Nanobody substitutions against a Paraburkholderia phage head closure protein

Target, the phage head closure protein: MRIGDFNQRATLQAPDDGREEGGQPSTQWVDVAKGVPCNVLANTGRAQIAAGADVSIVQASVRVRWRTDVTAGMRLVSGGATFSIKAVLPDFAKRNFVDLVCEVID

Starting nanobody, numbered sequentially along the chain: QVQLQESGGGLVQPGGSLRLSCAASGRISSVDHMGWFRQAPGKGREFVASIFWSFGNTDYTDSVKGRFTISRDNAKNTMYLQMNNLKPEDTATYYCARLRPPDGPPTASDVDHWGQGTQVTVSS

Computed backbone of the complex, before any changes:
Amino acid sequence: MRIGDFNQRATLQAPDDGREEGGQPSTQWVDVAKGVPCNVLANTGRAQIAAGADVSIVQASVRVRWRTDVTAGMRLVSGGATFSIKAVLPDFAKRNFVDLVCEVID
Amino acid sequence: QVQLQESGGGLVQPGGSLRLSCAASGRISSVDHMGWFRQAPGKGREFVASIFWSFGNTDYTDSVKGRFTISRDNAKNTMYLQMNNLKPEDTATYYCARLRPPDGPPTASDVDHWGQGTQVTVSS
Repeated sequence: MRIGDFNQRATLQAPDDGREEGGQPSTQWVDVAKGVPCNVLANTGRAQIAAGADVSIVQASVRVRWRTDVTAGMRLVSGGATFSIKAVLPDFAKRNFVDLVCEVID
Repeated sequence: QVQLQESGGGLVQPGGSLRLSCAASGRISSVDHMGWFRQAPGKGREFVASIFWSFGNTDYTDSVKGRFTISRDNAKNTMYLQMNNLKPEDTATYYCARLRPPDGPPTASDVDHWGQGTQVTVSS
């Protein structure tokens, strides 16, 4: 598979910040964009606390085309998996893509 | 349906400043993309700046970076473009716009609604 190929699709979602008319609090997600072309590279990582209970965290790097509407706290949903975005790594040199450091959430 | 109305254009000397406003009628969603485009005579409409409404993420074309600042006032349903250190090449009709979510750098084809435009003239 060539680096940068966008062979998967995901829905980009942001948390509802409660700014809609009516002012009601929300715990729901709103779609920012559907069908976002992406490339998901699953890099399984574990954060193990040596003296405490083990916590397994699955991490993935997700590449999307250049866009500026992605921040930590958003998520990508694809094929039944949810990718919680923890960091945004733009390709500032060529503005071709953005790499998203994600945790997989069941 | 949103309607967009620009104001604040005018004639200014090089090095001067202007602030454009775009008042929107209708609701702007927290996840809407809003922006400014400009069109010089005989040219197409080019991207200037954009803002991801409630989250505040911005993007700028290279030629205005560091001189122009996009902002919004959600309570007033209004977007602004502060234009500093204006140059003759900034002369254009400036358009307020709502964009579909971008896939790549923004272009005029990403716009789903245009304002009427306001003229900015920088006279050397």

The structures and the effects described here were all predicted by computation at the binding interface, and none was measured.

Mutant 1. The substitution N57->V, in CDR2 of the starting design, had a strongly negative predicted effect. The binder's N57 had hydrogen-bonded to the backbone of the target's T68, and with valine the nanobody could not be placed reliably. Valine has no polar group to offer that backbone, and its branched shape may also have fitted poorly. The starting design remained the running best.

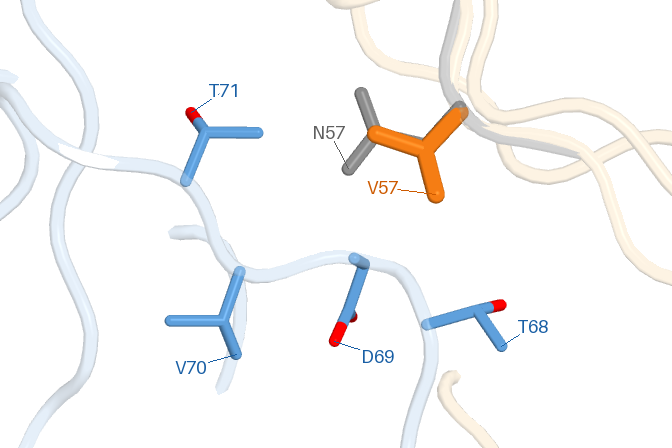
N57->V laid onto the earlier design's pose near T68, D69, V70 and T71, with the old side chain in gray, the new one in orange and target residues in blue. Here and below, any dashes link polar atoms that lie close in one sampled model; some don't hold up in repeat predictions, and the text doesn't count them.

Mutant 2. S30->Y in CDR1 and S54->K in CDR2 together had a positive predicted effect. S54 had only grazed the target's D17, whereas the longer, positively charged lysine formed a salt bridge with it, lay against A14 and hydrogen-bonded to the P15 backbone. S30 had made no consistent contact, and Y30 merely brushed the target's D17. Elsewhere, the binder's F55 reached target T71, and its D59 gained a hydrogen bond to target W66. This mutant became the running best.

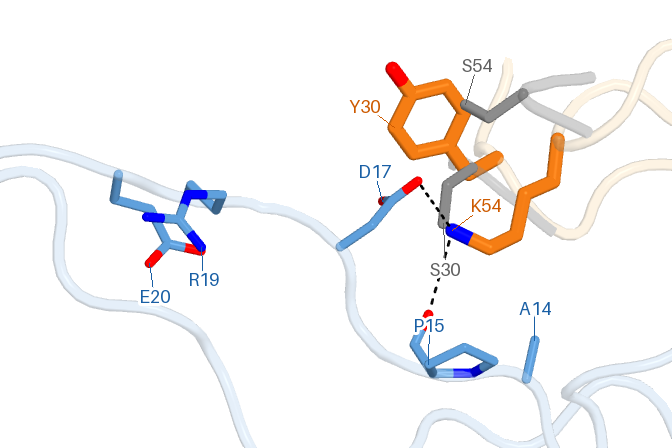
S54->K and S30->Y, with the target's A14, P15, D17, R19 and E20.

Mutant 3. For D59->F in CDR2 with P102->W in CDR3, the predicted effect was strongly negative, and both were discarded. D59 had formed a salt bridge with the target's R95, hydrogen-bonded to W66 and rested against T68. P102 had made a backbone hydrogen bond to target R67. The mutant had no dependable binding position. Phenylalanine cannot replace aspartate's polar interactions, though either bulky ring could have contributed.

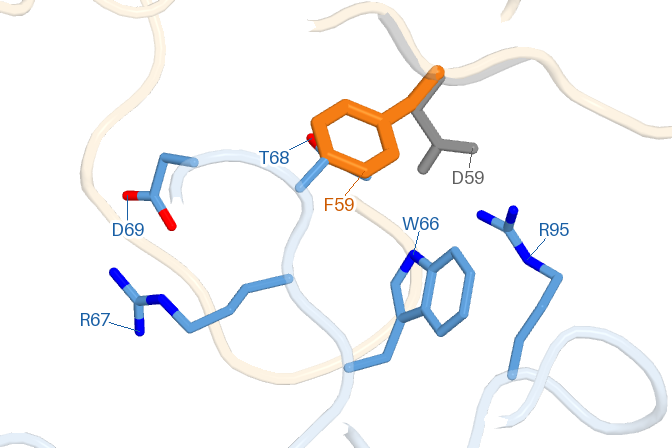
D59->F overlaid on the earlier pose, among the target's W66, R67, T68, D69 and R95.

Mutant 4. Y30->S restored the original CDR1 residue, and the predicted effect was positive. Only the tyrosine's faint touch on the target's D17 was given up, so the contacts did not explain the gain. This new running best differed from the start by S54->K alone, which showed that the lysine was beneficial without the tyrosine.

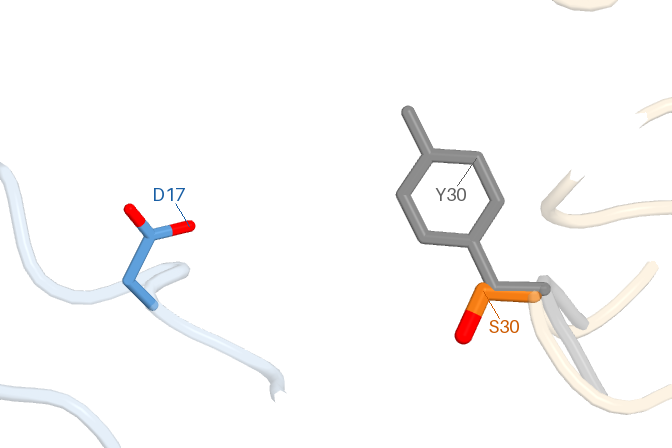
Y30->S, with the target's D17.

Mutant 5. Combining K54->R in CDR2 with D103->P in CDR3 gave a strongly negative predicted effect, leaving mutant 4 as the running best. K54 had lain against the target's A14 and bonded to the P15 backbone. D103 had contacted target P37 and R65, forming a salt bridge with the latter. No trustworthy complex emerged for the mutant. Arginine kept the charge at 54, while proline removed it at 103 and restricted the backbone, making proline the likelier, though unproven, cause.

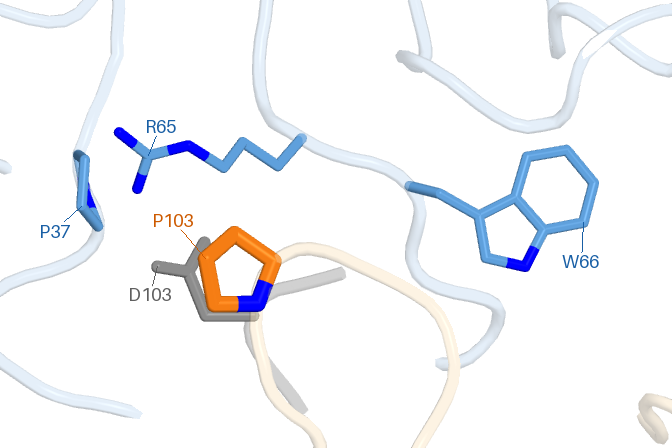
D103->P superimposed on the earlier pose, near the target's P37, R65 and W66.

Mutant 6. The predicted effect of H33->T in CDR1 with F55->Y in CDR2 was positive. H33 had pressed against the target's D69 and hydrogen-bonded to it, while the smaller threonine hardly reached it. Y55 kept the phenylalanine's contacts with target T71 and M74 but left A14. Nearby, the binder's F52 regained contact with target M74, K54 settled against target P15, and N57 added a hydrogen bond to the target's V70 backbone. A closer fit of CDR2 may have outweighed the lost histidine bond, although neither substitution was tested alone. Both were carried forward in the new running best.

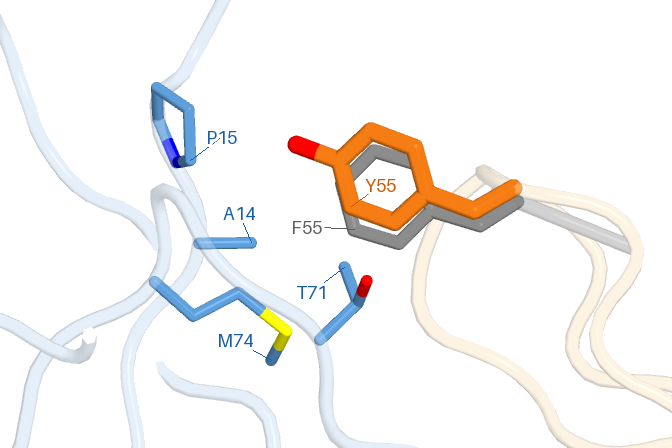
F55->Y, with the target's A14, P15, T71 and M74.

Mutant 7. F52->Y in CDR2 and G104->I in CDR3 had a strongly negative predicted effect and were dropped. F52 had sat against the target's V32, D69 and M74, and the backbone of G104 had hydrogen-bonded to that of target W66. The mutant's placement was uncertain. A hydroxyl may have been unwelcome in the partly hydrophobic site around F52, or isoleucine may have crowded the close approach of the backbones.

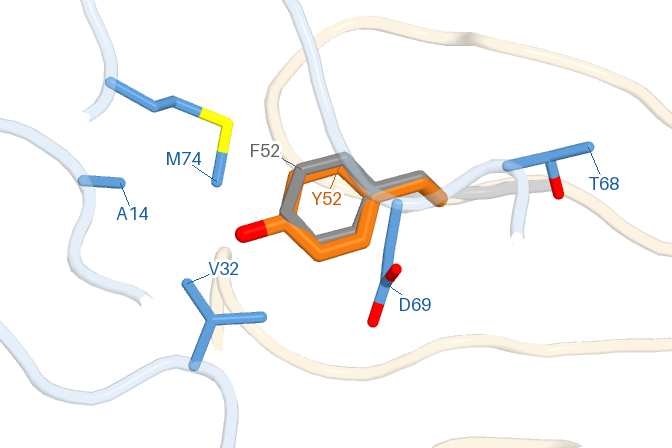
F52->Y laid onto the earlier pose, with the target's A14, V32, T68, D69 and M74.

Mutant 8. With F52->L and Y55->T, both in CDR2, the predicted effect was strongly negative, so mutant 6 stayed the running best. The two rings had covered the target's V32, D69, T71 and M74 between them, and without them no convincing arrangement was found. The smaller side chains probably could not fill the space around the target's methionine, a residue that pairs well with aromatic rings.

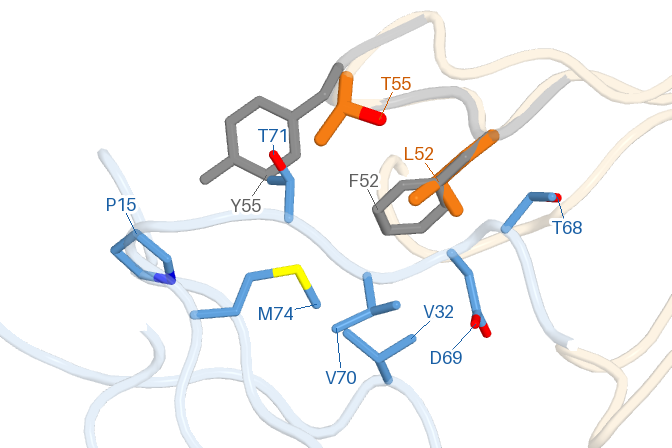
F52->L and Y55->T on the earlier pose, with the target's P15, V32, T68, D69, V70, T71 and M74.

Mutant 9. S50->L in CDR2 with P105->Y in CDR3 had a negative predicted effect and was not kept. Leucine made fuller contact with the target's T68 than serine had. However, P105 had nestled against target W66 and R95, whereas tyrosine left W66 and only skimmed R95. The binder's D103 also lost target P37, although K54 formed a salt bridge with target D17. Proline's compact ring often stacks well on tryptophan, and losing that fit may have outweighed the gains.

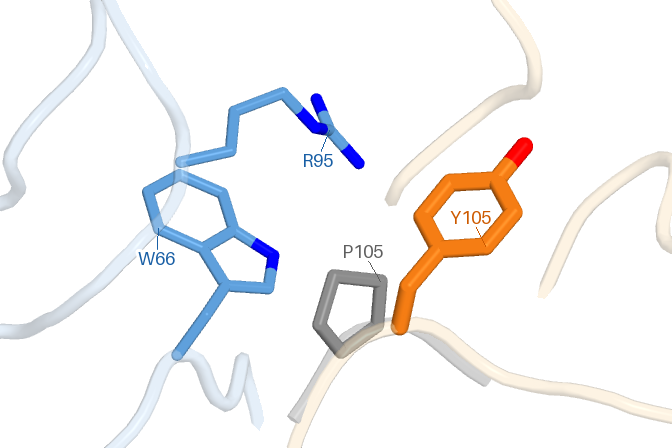
P105->Y, with the target's W66 and R95.

Mutant 10. Pairing N57->L in CDR2 with P102->W in CDR3 produced a negative predicted effect, and the running best was unchanged. Leucine lay against the target's D69 and T71 but could not make asparagine's hydrogen bonds to the T68 and V70 backbone. W102 kept proline's backbone bond to target R67 and its contact with D69. The contacts therefore pointed to position 57, in line with mutant 1. They also suggested that D59->F had been the more disruptive substitution in mutant 3.

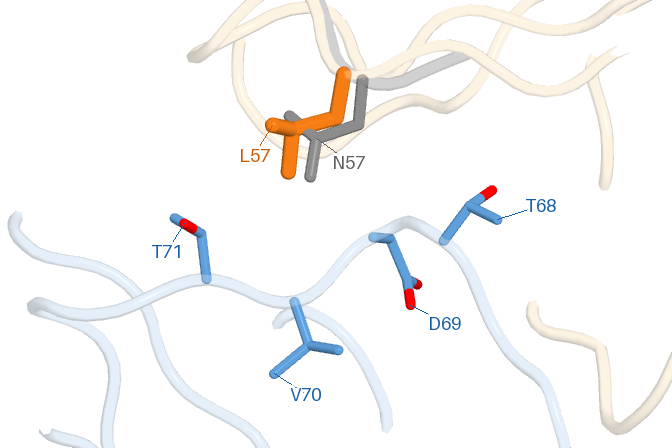
N57->L, with the target's T68, D69, V70 and T71.

Mutant 11. The predicted effect of K54->L in CDR2 with P101->K in CDR3 was strongly negative, and neither was retained. K54 had run along the target's A14 and P15 and bonded to the P15 backbone, while P101 had rested on target A33. The mutant could not be positioned with confidence. Leucine lacks lysine's hydrogen-bonding tip, and lysine at 101 put a flexible, charged chain at a small nonpolar contact, so either could have been responsible.

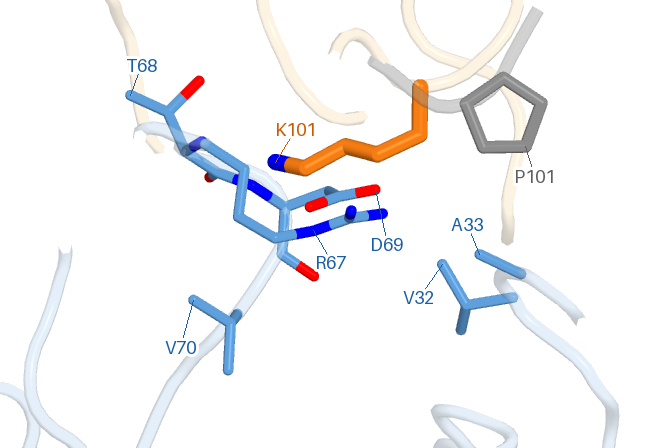
P101->K overlaid on the earlier pose, near the target's V32, A33, R67, T68, D69 and V70.

Mutant 12. The adjacent CDR3 substitutions G104->A and P105->V had a negative predicted effect and were set aside. A104 preserved the backbone bond to the target's W66, but V105 touched only R95, losing proline's contact with W66. The binder's D59 also lost its hydrogen bond to target W66, and D103 lost target P37. The loop probably sat less snugly without its glycine and proline. As in mutant 9, a salt bridge between K54 and target D17 did not make up the difference.

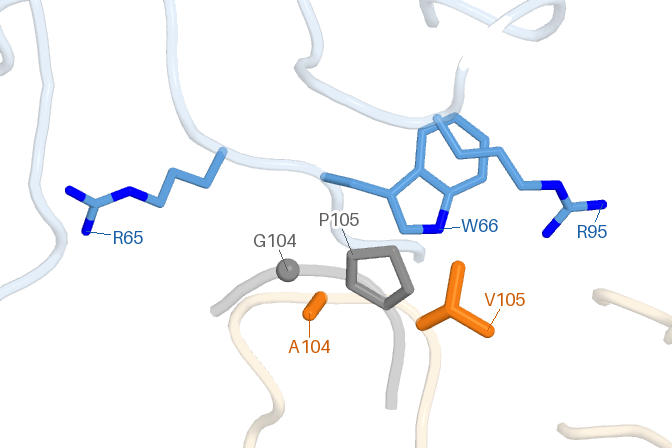
P105->V and G104->A, with the target's R65, W66 and R95.

Mutant 13. F52->R in CDR2 together with D103->P in CDR3 gave a strongly negative predicted effect, so the running best stood. No reliable complex was obtained. Arginine brought a charge to where phenylalanine had met the target's nonpolar V32 and M74, even if D69 offered a possible partner. Proline again removed the acid that had paired with target R65. The two effects could not be separated.

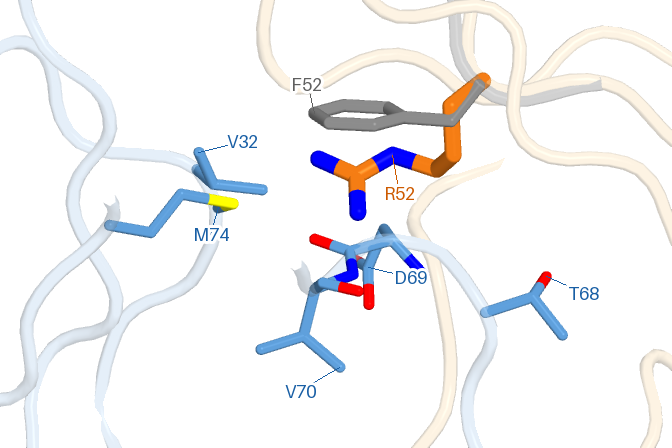
F52->R superimposed on the earlier pose, with the target's V32, T68, D69, V70 and M74.

Mutant 14. For T58->N in CDR2 with G104->Q in CDR3, the predicted effect was negative, and both were left behind. Position 58 only grazed the target's T68 with either residue, and Q104 kept the backbone bond to target W66. The losses were elsewhere: D59 no longer hydrogen-bonded to target W66, and D103 no longer lay snugly against target P37 and R65. The resemblance to mutant 12 suggested that a side chain at 104 disturbed its neighbours even when the backbone bond survived.

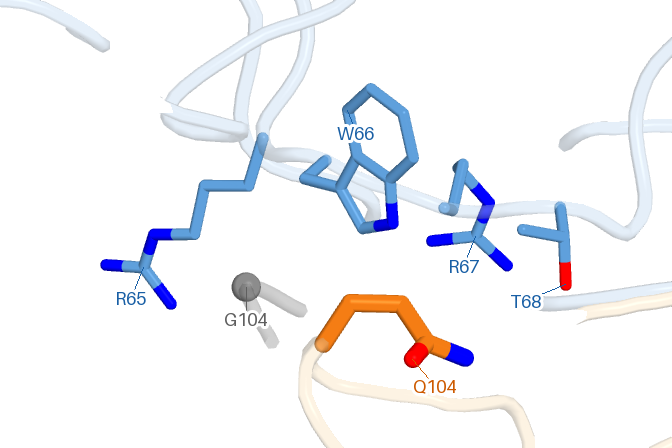
G104->Q, with the target's R65, W66, R67 and T68.

Mutant 15. F52->Y in CDR2, this time with D103->Y in CDR3, had a strongly negative predicted effect and was not adopted. The nanobody's position on the target became uncertain. Tyrosine at 103 could not reproduce aspartate's salt bridge with the target's R65, and tyrosine at 52 again added a hydroxyl to the ring that had contacted target V32, D69 and M74. Its appearance in mutant 7 as well cast suspicion on F52->Y without isolating it.

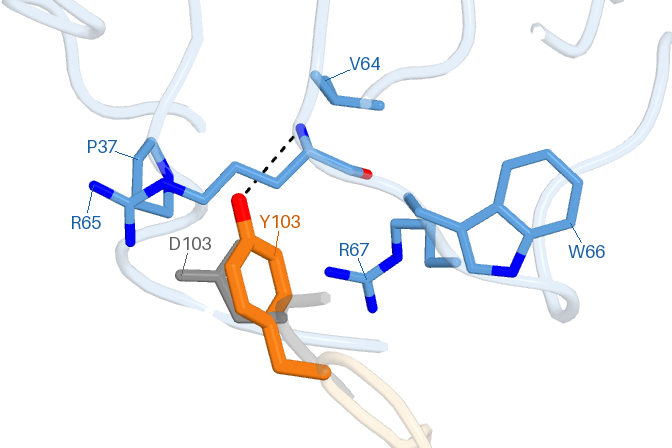
D103->Y, with the target's P37, V64, R65, W66 and R67.

Mutant 16. The predicted effect was strongly negative for D59->K in CDR2 with D103->S in CDR3, and mutant 6 remained the running best. The aspartates had formed salt bridges with the target's R95 and R65, respectively, and the mutant had no credible binding position. Serine removed one negative charge and lysine reversed the other, probably creating repulsion at target R95, which already had the binder's framework residue K65 close by.

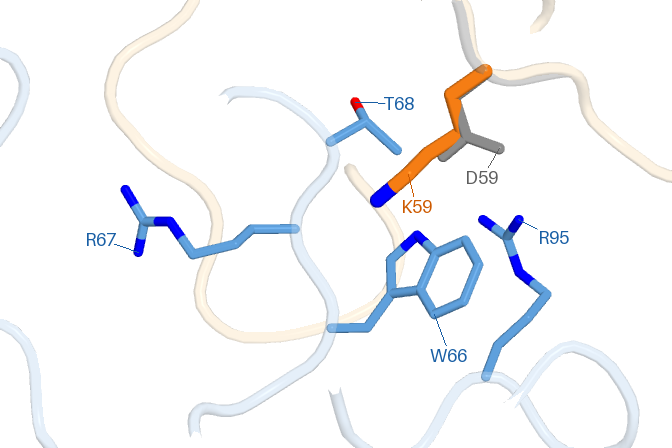
D59->K laid onto the earlier pose, near the target's W66, R67, T68 and R95.

Mutant 17. V31->M in CDR1 with Y55->N in CDR2 had a strongly negative predicted effect and was rejected. Methionine kept valine's contacts with the target's V30 and V32 and also reached A14. Asparagine, however, lost tyrosine's contact with target M74 and scarcely met T71. The binder's F52 lost target V32, and K54 lost both target A14 and its bond to the P15 backbone. Removing the ring at 55 may have loosened CDR2, or the longer methionine may have displaced it.

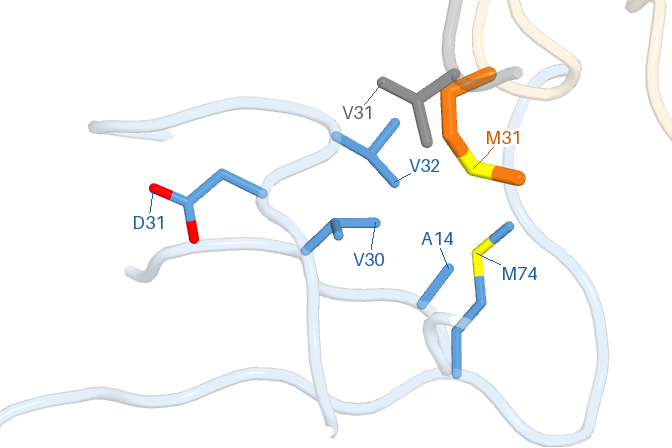
V31->M, with the target's A14, V30, D31, V32 and M74.

The best design overall was mutant 6, which carried H33->T, S54->K and F55->Y. Its interface was predicted with confidence, and its predicted effect relative to the start was strongly positive.

Final nanobody: QVQLQESGGGLVQPGGSLRLSCAASGRISSVDTMGWFRQAPGKGREFVASIFWKYGNTDYTDSVKGRFTISRDNAKNTMYLQMNNLKPEDTATYYCARLRPPDGPPTASDVDHWGQGTQVTVSS

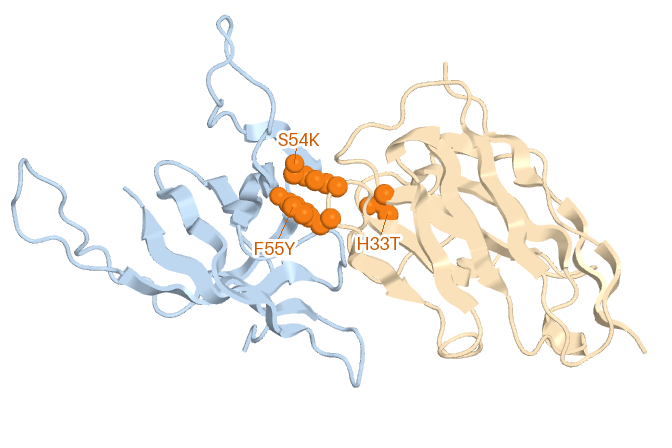
The whole final complex, with the target in pale blue, the binder in pale orange and the side chains that differ from the start as orange spheres.

Against this target, the predictions favor a binder whose CDR2 combines aromatic packing with hydrogen bonds to the backbone. That means phenylalanine at 52 and an aromatic ring at 55 around the target's M74, lysine at 54 along target A14 and P15, and asparagine at 57 facing the backbone of target T68 and V70. They also favor aspartates at 59 and 103, opposite the target's R95 and R65. In CDR3, G104 and P105 fit closely against target W66, and P102 bonds through its backbone to target R67. The binder's small nonpolar V31 and P101 cover the target's V30, V32 and A33.

The predictions disfavor nonpolar residues at 57, tyrosine at 30, smaller side chains at 52 or 55, loss of either aspartate, and replacement of G104 or P105. Apart from positions 30 and 57, these cautions rest on paired substitutions and are less certain for any one residue. Added bulk did not improve a design when it came with the loss of existing hydrogen bonds or close packing.